User: A tyrosine, the only one in its chain, sits among the leucines of a binding site on a STAS domain-containing protein from Pseudomonadota.

This target's sequence is: MSPAAVSAALPAQVTLAEAGKTLMELKQALAQQSGPVVMLDAASLRVFDSSAVAILLELRRQLRAEGKTLQVSNWPRRLEDLMGLYGVGELLAP

The starting 89-residue minibinder is: HERIVREAKETVARILRPKGMPELAEKWERAGIEEFLELLKEWEEKAKTEGRKARNAYALFAVYRRVIFNPPLAQLMLNLLKDLDEQAQ

The predicted pose of the binder on its target:
Amino acid sequence: MSPAAVSAALPAQVTLAEAGKTLMELKQALAQQSGPVVMLDAASLRVFDSSAVAILLELRRQLRAEGKTLQVSNWPRRLEDLMGLYGVGELLAP
Amino acid sequence: HERIVREAKETVARILRPKGMPELAEKWERAGIEEFLELLKEWEEKAKTEGRKARNAYALFAVYRRVIFNPPLAQLMLNLLKDLDEQAQ
Repeated sequence: MSPAAVSAALPAQVTLAEAGKTLMELKQALAQQSGPVVMLDAASLRVFDSSAVAILLELRRQLRAEGKTLQVSNWPRRLEDLMGLYGVGELLAP
Repeated sequence: HERIVREAKETVARILRPKGMPELAEKWERAGIEEFLELLKEWEEKAKTEGRKARNAYALFAVYRRVIFNPPLAQLMLNLLKDLDEQAQ
């Protein structure tokens, strides 16, 4: 049996207008995971800007302070490209 | 907001130097808003055809643009720059 149905996921849109709220909601959702590796699913993400990168890195930093590792699955190719432009792809690589 | 913008500008310069762009860092430090917009446009073009340095510089300038034009999110964007700074050191 796999209870993996309870996982945090990025919403379809992560842009400037929702960035503060999205960060707070993701922190809460990720706090529900008890392992040293915390999973975040990006399969639904369609619309984003640099706020998404900022949010992901903020989550990474806060989780690292708790001794946890953030792993993101189902990266949109365009988000991977944006991370490459910022030079931070390795920070969020598995 | 003015404090966050100042800190963001300083952070960009600190990132550029260890990435091998000390002359750009100096130009950046002296740039006002008009010069910044020109740098942003210039380096956007360079990022299309240049290597990692040009793409990195453009990415930094794009984040700084968000700091100065989006006060409610300026701290979040500054935090991104600080993460990039840590990686550059």

How are its variants judged?

Reply: All structures and outcomes here are computed predictions, not measurements. Every swap is in the binder, and each variant is made from and compared with the working design, the best one so far.

User: Does swapping methionine 77 to threonine weaken or strengthen the association?

Reply: It is predicted to weaken it greatly. Met77, in binder helix 5, rests against the target's Ser50 and Ser51. The variant has no reliable pose, perhaps because short, branched threonine cannot cover that surface.

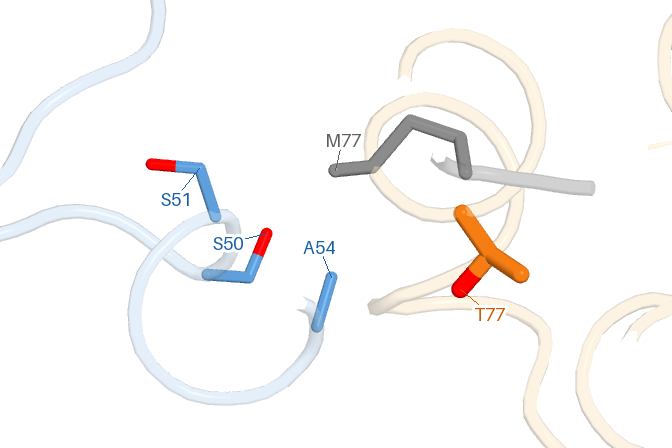
Methionine 77 to threonine near target Ser50, Ser51 and Ala54, with the old side chain gray, the new one orange and target residues blue. Here and below, any dashes link polar atoms that lie close in one sampled model; the text counts only contacts that most of the models share.

User: Does binding rise with asparagine 56 to leucine plus asparagine 79 to leucine?

Reply: No, predicted binding falls sharply. Asn56 in helix 4 only grazes target Leu85, while Asn79 in helix 5 hydrogen-bonds to target Glu58. Leucine cannot make that bond, but with paired swaps and an uncertain pose, the cause stays open.

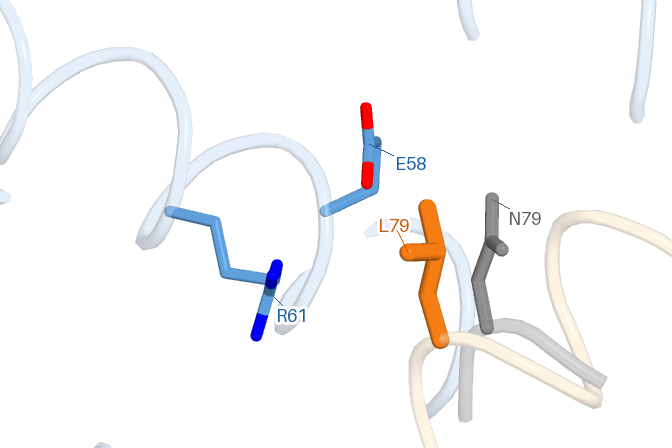
Asparagine 79 to leucine, with target Glu58 and Arg61.

User: How would you describe the impact of methionine 77 to leucine?

Reply: Strongly negative, the prediction says, with no dependable placement of the binder. Leucine keeps the hydrophobic character, so the fit against target Ser50 and Ser51 probably depends on methionine's long, unbranched shape.

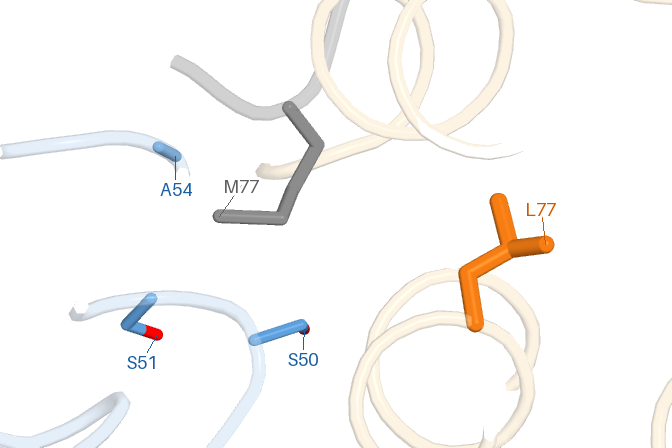
Methionine 77 to leucine, overlaid on the earlier pose, with target Ser50, Ser51 and Ala54.

User: Does aspartate 83 to glutamate loosen or tighten binding?

Reply: It is expected to loosen it greatly. Asp83 in helix 5 touches target Leu57 and forms a salt bridge with target Arg61. Glutamate keeps the charge, yet no clear pose emerges, suggesting that its extra length fits poorly.

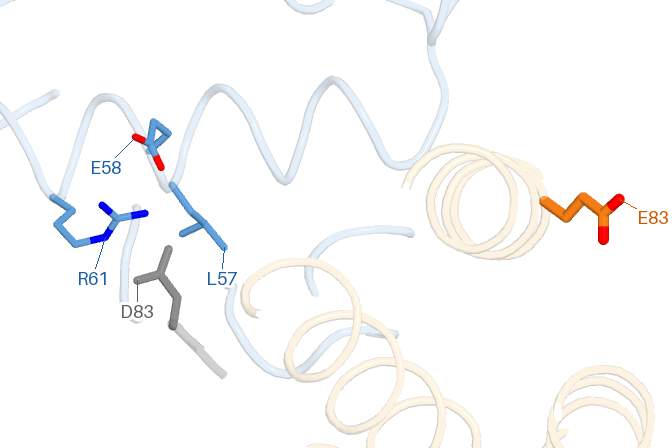
Aspartate 83 to glutamate, overlaid on the earlier pose, with target Leu57, Glu58 and Arg61.

User: Determine whether binding rises after leucine 76 to methionine.

Reply: No, computed binding drops steeply. Leu76 in helix 5 sits against target Ala54, and the variant cannot be placed with confidence. Compact leucine may cover that small side chain better than flexible methionine.

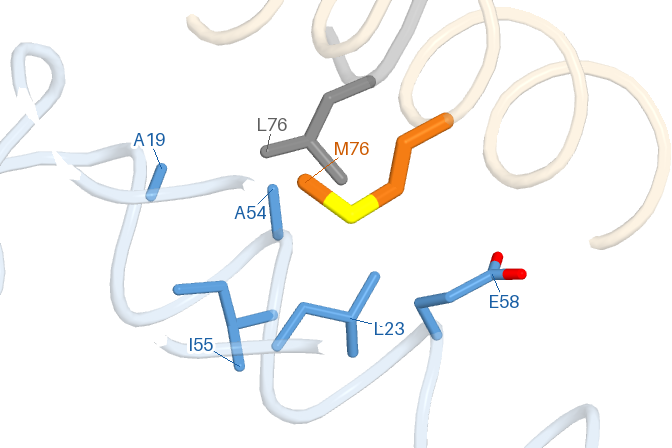
Leucine 76 to methionine, with target Ala19, Leu23, Ala54, Ile55 and Glu58.

User: What is the impact of arginine 55 to valine with aspartate 83 to histidine?

Reply: Negative, by prediction. Arg55 in helix 4 leans on target Leu85, and Asp83 pairs with target Arg61. Valine has less reach, and histidine is bulkier and lacks the negative charge. Either could matter, and the pose is unresolved.

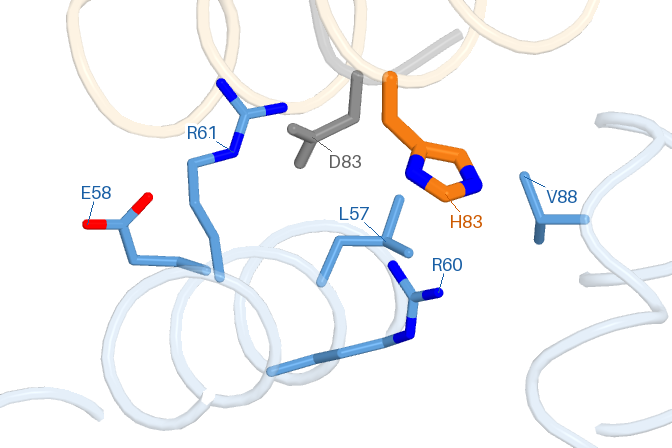
Aspartate 83 to histidine, with target Leu57, Glu58, Arg60, Arg61 and Val88.

User: Does asparagine 70 to serine weaken or strengthen the association?

Reply: It weakens the modelled association. Both side chains touch target Leu16 from a binder loop, so the contacts do not explain the loss.

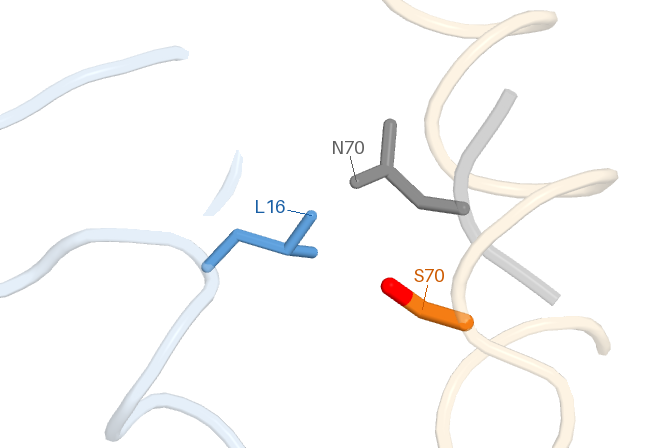
Asparagine 70 to serine, with target Leu16.

User: Does binding rise after arginine 66 to aspartate and leucine 73 to asparagine?

Reply: Yes, predicted binding rises greatly, and this becomes the working design. In the binder's loop, Leu73 lies against target Leu16 and Ala19, whereas Asn73 keeps the Leu16 contact and hydrogen-bonds to that residue's backbone. In helix 4, Asp66 still touches Leu16 but gives up arginine's salt bridge to target Asp49 and hydrogen bond to target Ser50. Binder Val63 also loses contact with target Tyr86.

Loops often leave backbone groups free to pair with an amide, so the new bond may outweigh these losses, but neither swap can be credited alone.

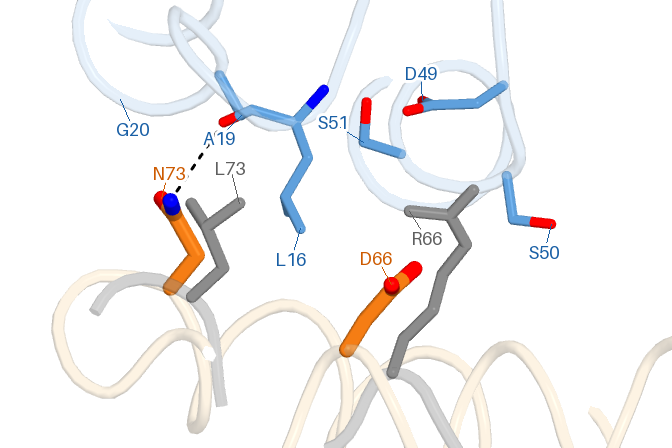
Leucine 73 to asparagine and arginine 66 to aspartate, with target Leu16, Ala19, Asp49 and Ser50.

User: How does aspartate 83 to phenylalanine affect binding?

Reply: Negatively, in the prediction. The ring touches target Leu57 and Arg61 but cannot form aspartate's salt bridge. Its bulk may suit this spot poorly.

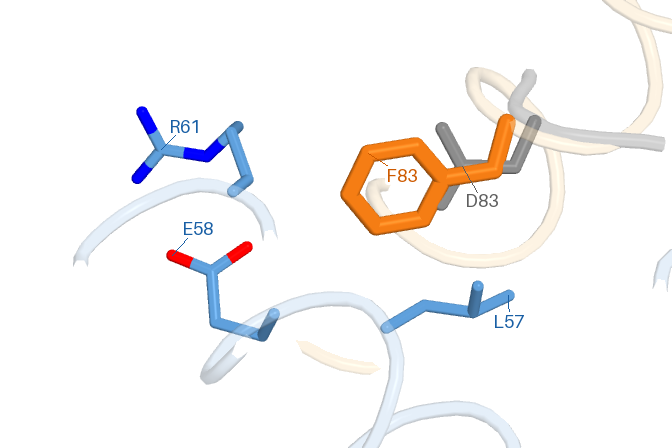
Aspartate 83 to phenylalanine, with target Leu57, Glu58 and Arg61.

User: Is the association weaker or stronger with aspartate 83 to glutamate and glutamine 87 to aspartate?

Reply: Much weaker, as modelled. Glu83 keeps target Leu57 but loses the salt bridge. Gln87 in helix 5 rests on target Leu91, while Asp87 only brushes target Tyr86 and Gly87. Binder Arg52 and Asn56 lose target Leu85, although Val63 regains target Tyr86 and Asp66 hydrogen-bonds to target Ser50. Such scattered changes suggest that the binder shifts.

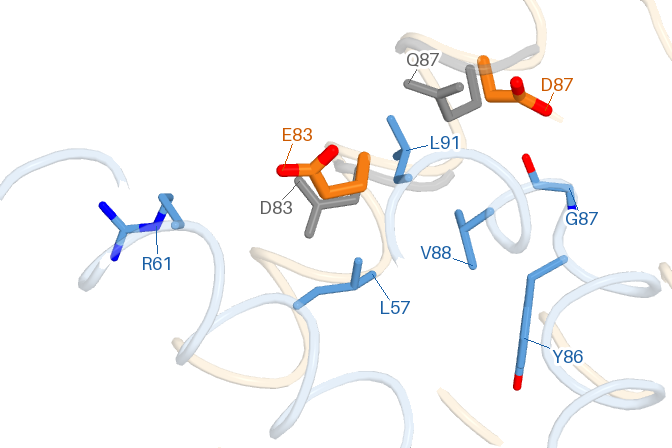
Glutamine 87 to aspartate and aspartate 83 to glutamate, with target Leu57, Arg61, Tyr86, Gly87 and Leu91.

User: Determine whether binding rises after leucine 80 to tyrosine.

Reply: No, it is predicted to fall sharply, with no convincing pose. Leu80 in helix 5 nestles against target Val53 and Ala54, a nonpolar patch that probably lacks room for a hydroxyl-bearing ring.

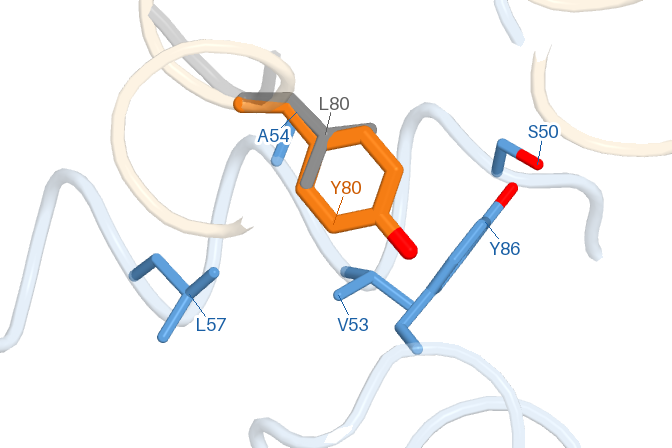
Leucine 80 to tyrosine, overlaid on the earlier pose, with target Ser50, Val53, Ala54, Leu57 and Tyr86.

User: And the impact of leucine 80 to valine?

Reply: Strongly negative, as computed, and the pose is again uncertain. Valine is nonpolar but may be too short to reach target Val53 and Ala54.

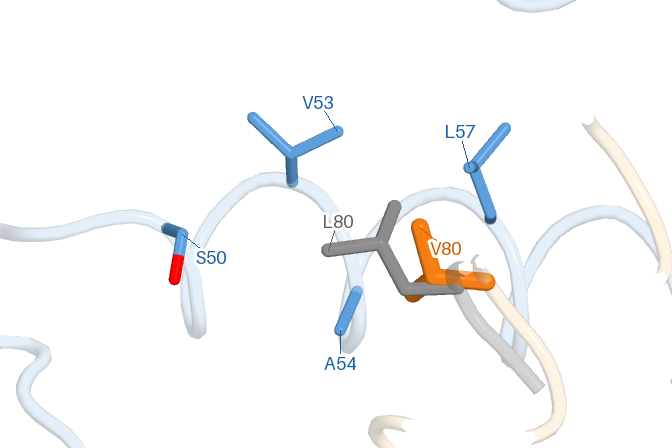
Leucine 80 to valine, with target Ser50, Val53, Ala54 and Leu57.

User: Do asparagine 73 to aspartate and leucine 80 to isoleucine weaken or strengthen binding?

Reply: They weaken predicted binding greatly, leaving no trustworthy pose. Aspartate lacks the amide hydrogens that Asn73 may donate to the backbone of target Leu16, and isoleucine presents a different shape to target Val53 and Ala54. Either could be responsible.

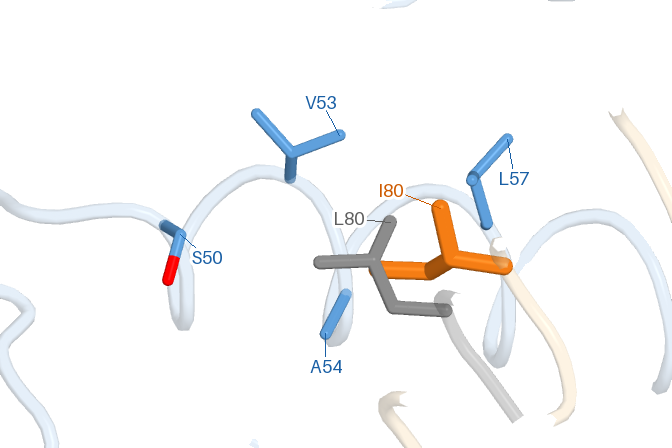
Leucine 80 to isoleucine, with target Ser50, Val53, Ala54 and Leu57.

User: Does binding rise after leucine 84 to isoleucine?

Reply: Yes, modelled binding rises, and Ile84 joins the working design. Both side chains meet target Tyr86 from helix 5, but binder Leu80 now also reaches target Ser50. The altered branching may seat the helix more snugly.

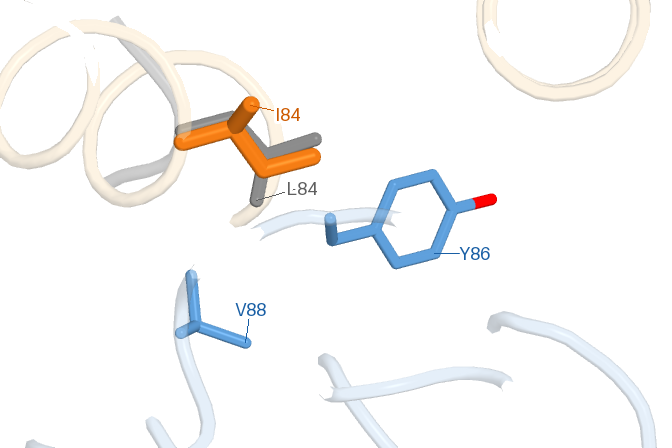
Leucine 84 to isoleucine, with target Tyr86 and Val88.

User: How would you describe the impact of arginine 52 to serine with aspartate 83 to threonine?

Reply: Negligible, by prediction, so neither is kept. Arg52 in helix 4 lies on target Leu85 and hydrogen-bonds to the backbone of target Gly84, while Ser52 only skims Leu85. Thr83 keeps target Leu57 without the salt bridge, and Asn73 gains a hydrogen bond to the backbone of target Gly20. That bond may compensate, or the lost ones may matter little.

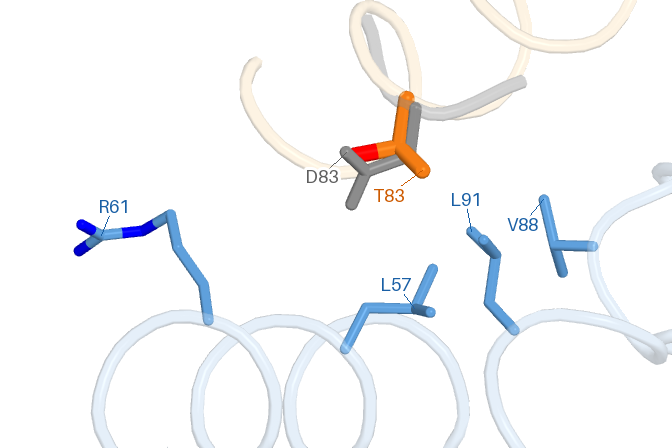
Aspartate 83 to threonine, with target Leu57, Arg61, Val88 and Leu91.

User: Does asparagine 56 to leucine alone weaken or strengthen the association?

Reply: It is predicted to strengthen it, and Leu56 enters the working design. Here Asn56 touches target Leu85 and hydrogen-bonds to its backbone. Leucine gives up the bond but contacts both Leu85 and target Tyr86, plausibly burying more hydrophobic surface. This points to asparagine 79 to leucine as the liability in the earlier pair, though the surrounding design differs.

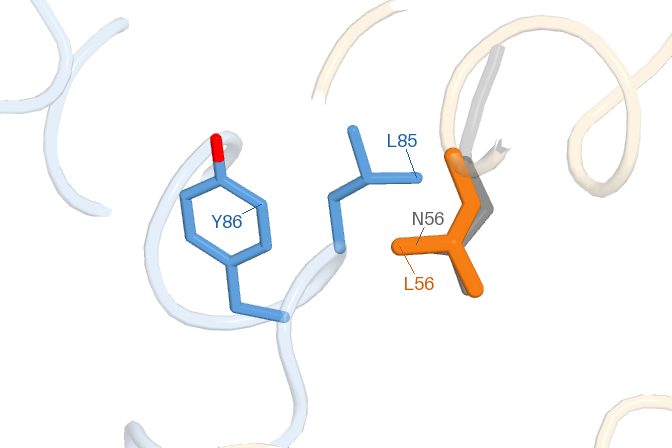
Asparagine 56 to leucine, with target Leu85 and Tyr86.

User: Does binding rise with tryptophan 43 to tyrosine and asparagine 73 to glutamine?

Reply: No, computed binding stays about level, and the working design stands. Position 43, in helix 3, has no lasting target contact either way. Gln73 keeps both the contact and the backbone bond with target Leu16, suggesting that the amide matters more than the length.

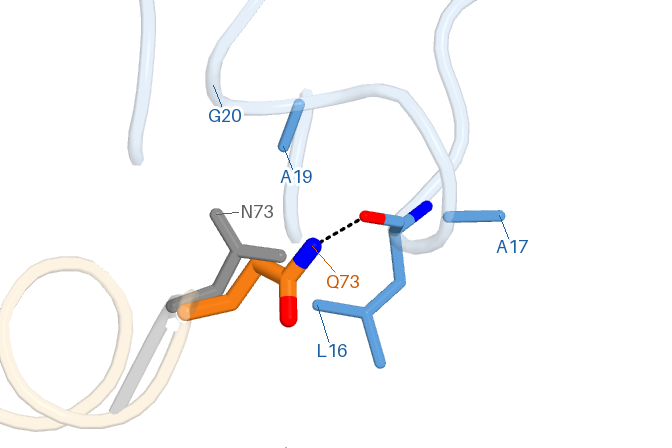
Asparagine 73 to glutamine, with target Leu16, Ala17, Ala19 and Gly20.

User: What is the impact of arginine 52 to methionine with aspartate 83 to serine?

Reply: It is expected to be negligible, and neither carries forward. Met52 keeps target Leu85 but loses the bond to target Gly84, while Ser83 scarcely reaches target Leu57, Arg61 and Val88. The salt bridge again looks dispensable, so size may count more than charge at position 83.

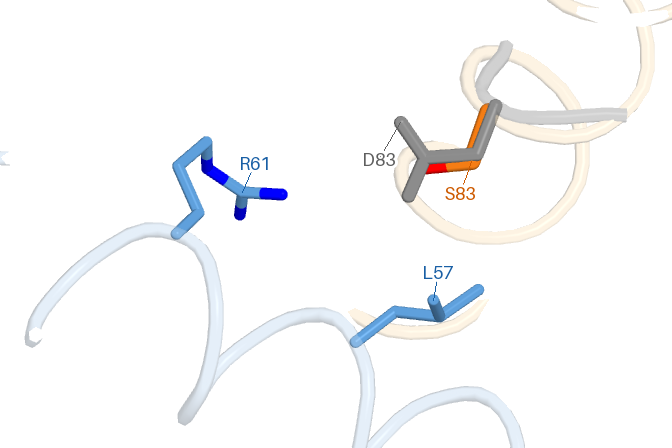
Aspartate 83 to serine, with target Leu57 and Arg61.

User: Which design ranks highest overall?

Reply: The one combining asparagine 56 to leucine, arginine 66 to aspartate, leucine 73 to asparagine and leucine 84 to isoleucine. It is predicted to bind far better than the start, with a confidently modelled interface.

Its sequence is: HERIVREAKETVARILRPKGMPELAEKWERAGIEEFLELLKEWEEKAKTEGRKARLAYALFAVYRDVIFNPPNAQLMLNLLKDIDEQAQ

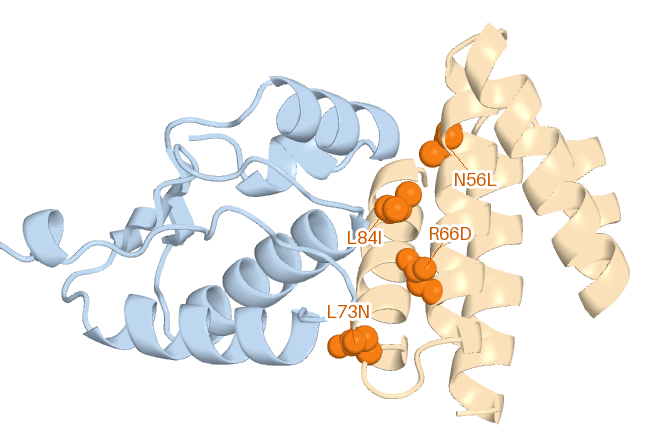
The final complex, with the target pale blue, the binder pale orange and side chains that differ from the start as orange spheres.

User: What does this target want from a binder?

Reply: The predictions favor closely fitted hydrophobic side chains on helix 5: Leu76, Met77 and Leu80 over the target's Ser50, Ser51, Val53 and Ala54, and Ile84 against target Tyr86. From helix 4, they favor Leu56 on target Leu85 and Tyr86. Around target Leu16, they prefer Asn70 and an amide at position 73 for the backbone bond, alongside Asp66. Asn79 seems worth keeping opposite target Glu58.

Position 83 does best with a short side chain: aspartate, or threonine or serine, each seen only alongside a swap at the apparently tolerant position 52. The predictions argue against longer or bulkier residues at 83, and against reshaping positions 76, 77 and 80, where even conservative swaps carry a large cost.